# Editing an antibody against a bacterial carrier domain

The target is a bacterial carrier domain-containing protein, possibly just one domain of it. The site spans several helices and their connecting loops, mixing acidic and hydrophobic side chains.

Target: MTDEDIRSVLRDELGRIAPEIDFDRLDPSVDLREQADLDSMDVLNLLTALHQRLGVDIPESKAAALATVDAVVAYISSRRSGL

Starting antibody Fv: VH: QVQLPESGPRLVKPSETLSLTCSVSGESISIPGNRWTWIRQHPGKGLEWIGNIKHTGRTLYSPSLKTRLTISIDTSKNQFYLRLNSATAADTAVYYCARMYFLILSLGGPIPGMSVWGQGTTVTVSS VL: DIVMTQSPLSLPVTPGEPASISCRSSQSLLSILRQNFLDWYLQKPGQSPQLLIYLASTRFSGVPDRFSGSGSGTYFTLKISRVEAEDVGVYYCMQSLLSPYTFGQGTKVEIK

All structures and binding effects here are computed; nothing is measured. Numbering is sequential along each chain. Antibody residues are marked heavy or light, and unmarked residues belong to the target.

## The heavy chain and the acidic patch

True or false: would heavy R35→I, heavy F102→I and heavy M114→L boost affinity? False; predicted affinity drops. Heavy R35 forms salt bridges with D39 and D42, heavy F102 rests against M41, and heavy M114 has no steady contact. The candidate cannot be placed reliably on the target, possibly because isoleucine cannot pair with the aspartates.

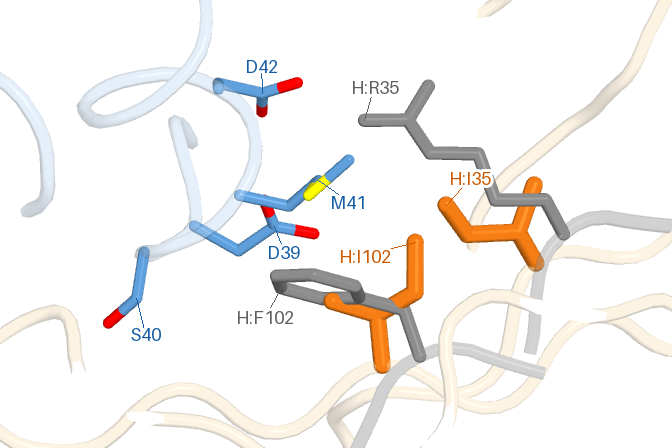
Heavy R35→I and heavy F102→I near D39, M41 and D42, with old side chains gray, new ones orange and target residues blue. Each close-up shows one of several predicted models, with close polar atoms joined by dashes; a bond that most other predictions lack is treated as absent in the text.

Do heavy K54→Y and heavy L60→R make the antibody stick better? No, modelled binding worsens. Heavy K54 pairs with D37, D39 and D42, while heavy L60 lies against I17 and P19. Again no trustworthy binding geometry emerges. Removing a positive charge from among three aspartates is a plausible cause.

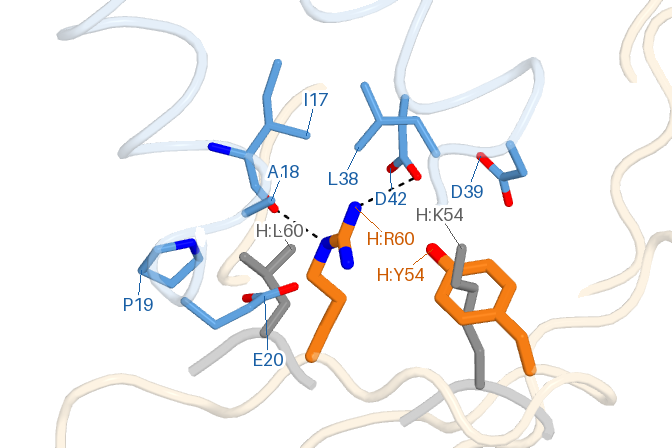
Heavy K54→Y and heavy L60→R near I17, P19, D39 and D42.

## The light loops and the central helix

Is a candidate with light L97→S and light P100→F at least as good as the running best? Yes, it is predicted to match it, though it is not kept. The serine gives up light L97's packing on T48 and backbone hydrogen bond to N45. The phenylalanine, replacing a proline with no steady contact, only grazes R16. A new hydrogen bond from heavy R58 to the A36 backbone may compensate.

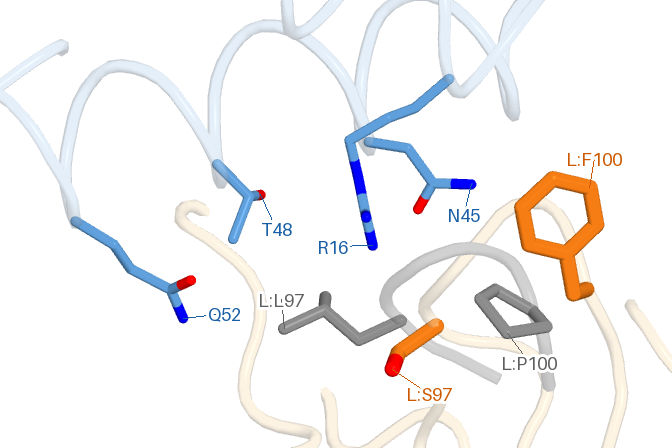
Light L97→S and light P100→F near R16, N45 and T48.

Would swapping in heavy Y101→T, heavy I104→E and light L33→Y be an upgrade? Yes, a predicted upgrade, and all three carry forward. The larger light Y33 keeps the leucine's contacts with L44 and E60 and also reaches A63, which may explain the gain. Heavy 101 has no steady contact either way, heavy 104 loosens its contact with S40, and light L97 loses its bond to N45.

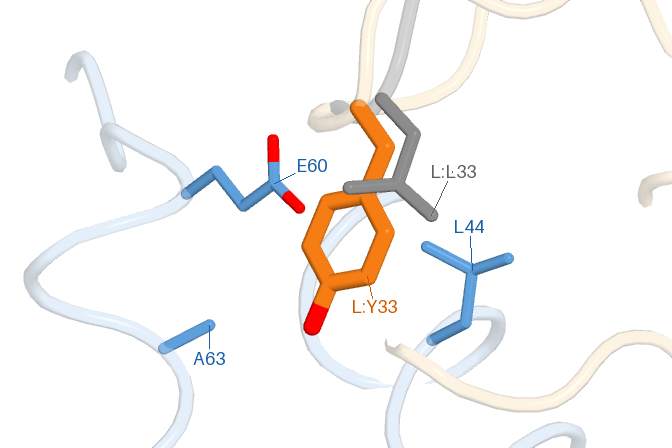
Light L33→Y near L44, E60 and A63.

## The second and third heavy loops

Is it true that heavy L60→N and heavy G108→S raise affinity? True, computed affinity rises, and both edits stay. Heavy 60 only brushes R16 and I17, before and after. Unlike the glycine, heavy S108 hydrogen-bonds to E60 through both backbone and side chain, and heavy L107 now settles against S40 and V43. These additions seem to outweigh lost light-chain contacts with L44 and Q52.

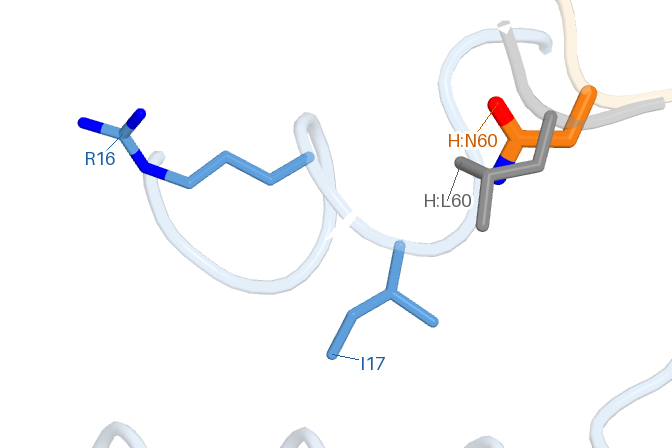
Heavy L60→N beside R16 and I17.

Does heavy L103→N tighten the hold on the target? Yes, predicted binding improves, and the edit joins the running best. Both residues make the same backbone hydrogen bond to S40, so the contacts do not explain the gain.

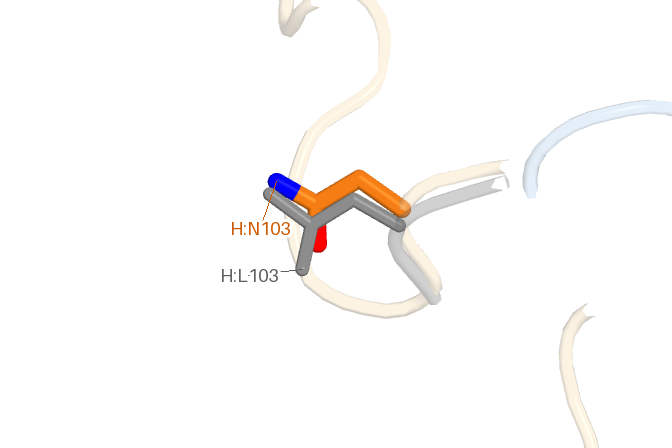
Heavy L103→N, with no target residue near enough to draw.

Does a candidate with heavy T56→L, heavy S106→P and heavy L107→F equal the running best? No, it is predicted to fall far short. Heavy 56 loses its hydrogen bond to D37, and heavy 106 and 107 lose theirs to E60. The phenylalanine finds L44 and A63, but hydrophobic contact apparently cannot replace polar partners for those carboxylates. The heavy K54 salt bridge to D37 also disappears.

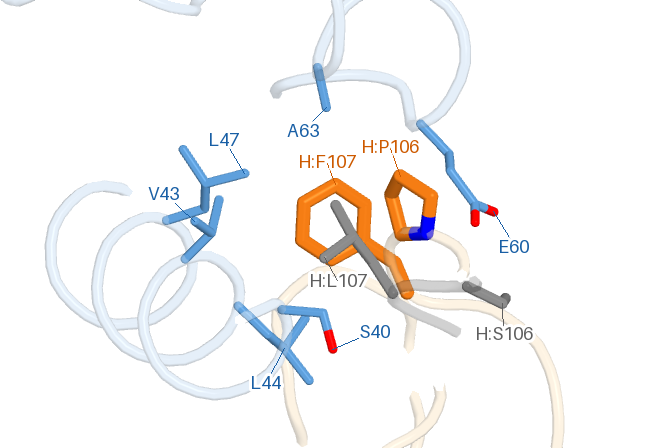
Heavy S106→P and heavy L107→F near V43, L44, E60 and A63.

Suppose heavy R58→L and heavy E104→N go in: is that an upgrade? No, it is a large predicted downgrade. Heavy R58 pairs with D42 and hydrogen-bonds to the I17 and D37 backbones, whereas leucine merely leans on D37. Heavy N104 removes a like charge near D39 and bonds to the S40 backbone, so the lost arginine is the likelier cause.

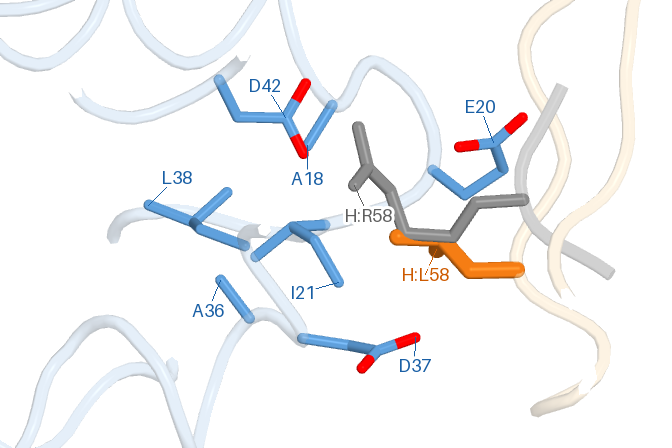
Heavy R58→L near A18, E20, D37 and D42.

## Around M41 and E60

True or false: would heavy F102→R and light Y33→F strengthen binding? False; modelled affinity falls sharply. Heavy R102 still meets M41 but loses the ring's packing on D39. Light F33 keeps L44 and E60 but loses P59 and, lacking a hydroxyl, the hydrogen bond to the I58 backbone. Either change could be responsible.

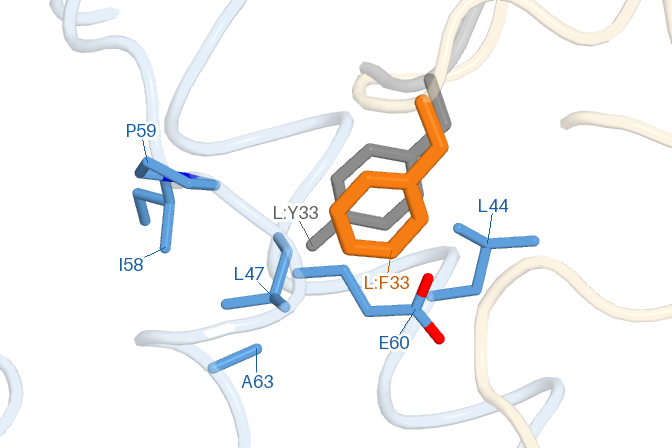
Light Y33→F near L44, I58, P59 and E60.

Do heavy S108→K and light L98→M help the antibody stick? No, predicted binding stays roughly level, and neither is kept. The lysine lies against E60 in place of the serine's hydrogen bond, without forming a salt bridge. Light 98 trades a faint touch on Q52 for packing on R16. Along with new heavy E104 contacts at D39 and S40, the changes may cancel.

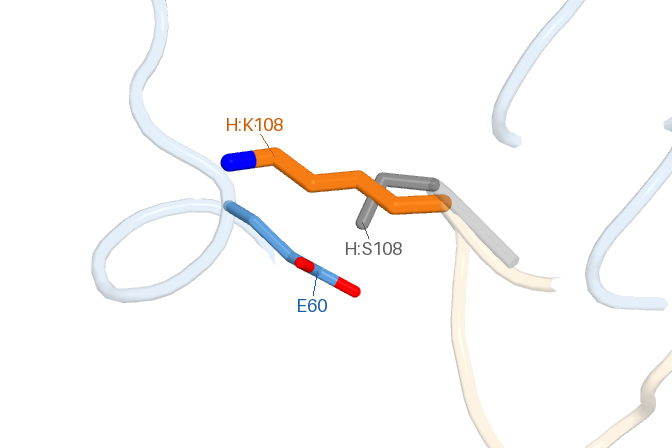
Heavy S108→K beside E60.

## The second heavy and third light loops

Can heavy K54→R with light L98→F meet the standard of the running best? Yes, the pair is predicted to surpass it and carries forward. The arginine keeps the salt bridges to D39 and D42 but lets go of D37. Where leucine only skims Q52, light F98 spreads across N45, T48, A49 and Q52, a helical face that plausibly suits a broad ring. Heavy E104 also pairs with R33, and heavy N60 bonds to the I17 backbone.

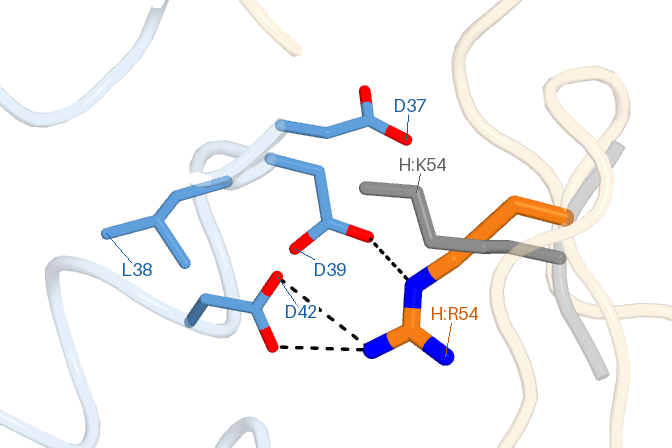
Heavy K54→R near D37, D39 and D42.

Would heavy N60→D be a step up? No, the prediction is more of a wash, so asparagine stays. Aspartate lacks the amide donor, and the bond to the I17 backbone goes, as does heavy R58's packing on E20. Neither seems to count for much.

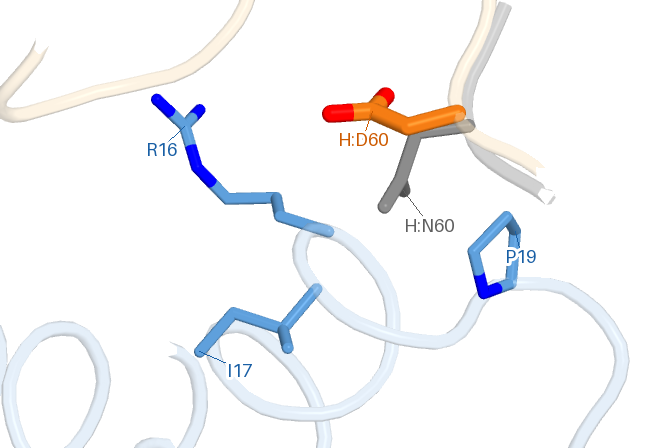
Heavy N60→D near R16, I17 and P19.

Is it true that heavy S106→I, heavy S108→Y and light F98→S boost affinity? False; it is expected to decline. Heavy 106 stays at the fringe of S40 and E60, while heavy Y108 packs against E60 without the serine's hydrogen bonds. Light S98 hardly reaches N45, leaving bare the face the ring covers, which probably contributes.

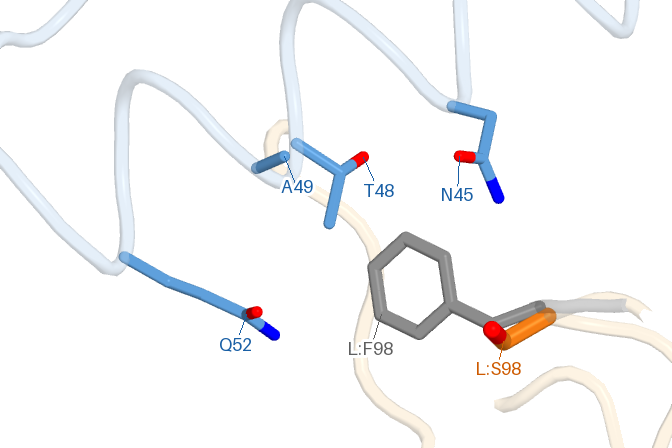
Light F98→S near N45, T48, A49 and Q52.

Does heavy N60→T give a better grip? No, computed binding is about unchanged, and the running best stands. Like aspartate, threonine loses the I17 bond, and heavy R58 again stops packing on E20. This position appears to tolerate several small polar residues.

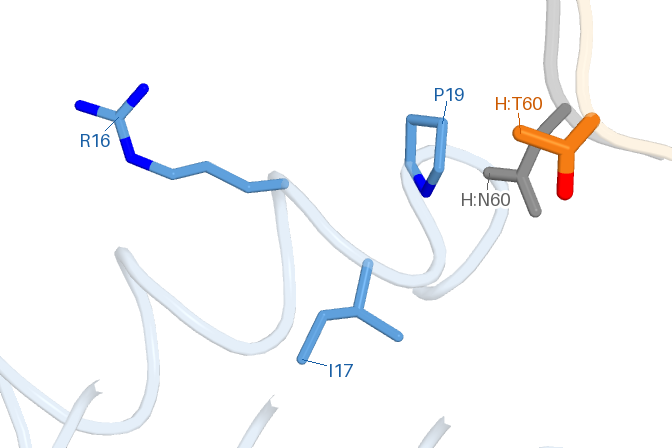
Heavy N60→T near R16, I17 and P19.

Does a candidate with light L30→N and light L97→S keep pace with the running best? No, it is predicted to fall short. Light 30 barely meets T48 and Q52 either way. Light S97 again surrenders T48 packing and the N45 bond, and now light F98 also slips off N45 and heavy N60 loses I17. The same serine appears in an earlier level candidate, so its cost may depend on its neighbours.

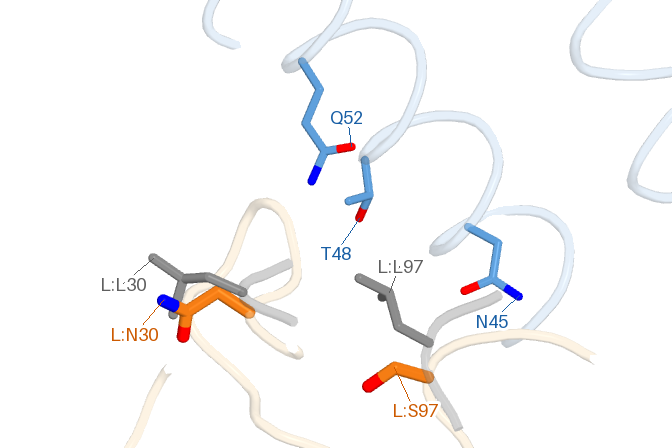
Light L30→N and light L97→S near N45, T48 and Q52.

## The whole interface

The overall best carries heavy K54→R, L60→N, Y101→T, L103→N, I104→E and G108→S, plus light L33→Y and L98→F. Its interface is modelled with confidence, and it is predicted to bind far better than the start.

Final antibody: VH: QVQLPESGPRLVKPSETLSLTCSVSGESISIPGNRWTWIRQHPGKGLEWIGNIRHTGRTNYSPSLKTRLTISIDTSKNQFYLRLNSATAADTAVYYCARMTFNELSLSGPIPGMSVWGQGTTVTVSS VL: DIVMTQSPLSLPVTPGEPASISCRSSQSLLSIYRQNFLDWYLQKPGQSPQLLIYLASTRFSGVPDRFSGSGSGTYFTLKISRVEAEDVGVYYCMQSLFSPYTFGQGTKVEIK

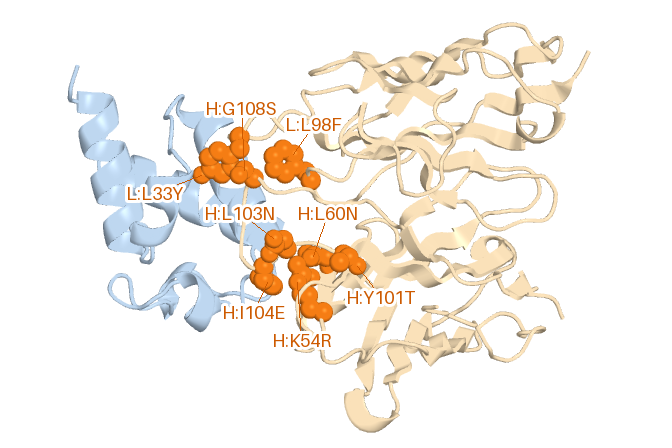
The final complex, with the target pale blue, the antibody pale orange and side chains that differ from the start as orange spheres.

What does this target want? The predictions favor positive side chains at heavy 35, 54 and 58 facing D39, D42 and E20, with heavy T56 hydrogen-bonding to D37. They favor hydrophobic cover for M41 from heavy M100, F102 and I111, and for the L44 to Q52 stretch from light I32, F37, L97 and F98. Near E60 they favor light Y33, whose hydroxyl can reach the I58 backbone, and hydrogen bonds from heavy L107's backbone and heavy S108, although a candidate with lysine at 108 holds level.

Heavy N103 is the only gain isolated to one edit, and heavy 60 accepts asparagine, aspartate or threonine. Other preferences are inferred from contacts and grouped edits. On that evidence, the predictions argue against removing positive charge from the acidic patch, trading polar partners of D37 and E60 for hydrophobic ones, replacing heavy F102 or light Y33, and shrinking light F98.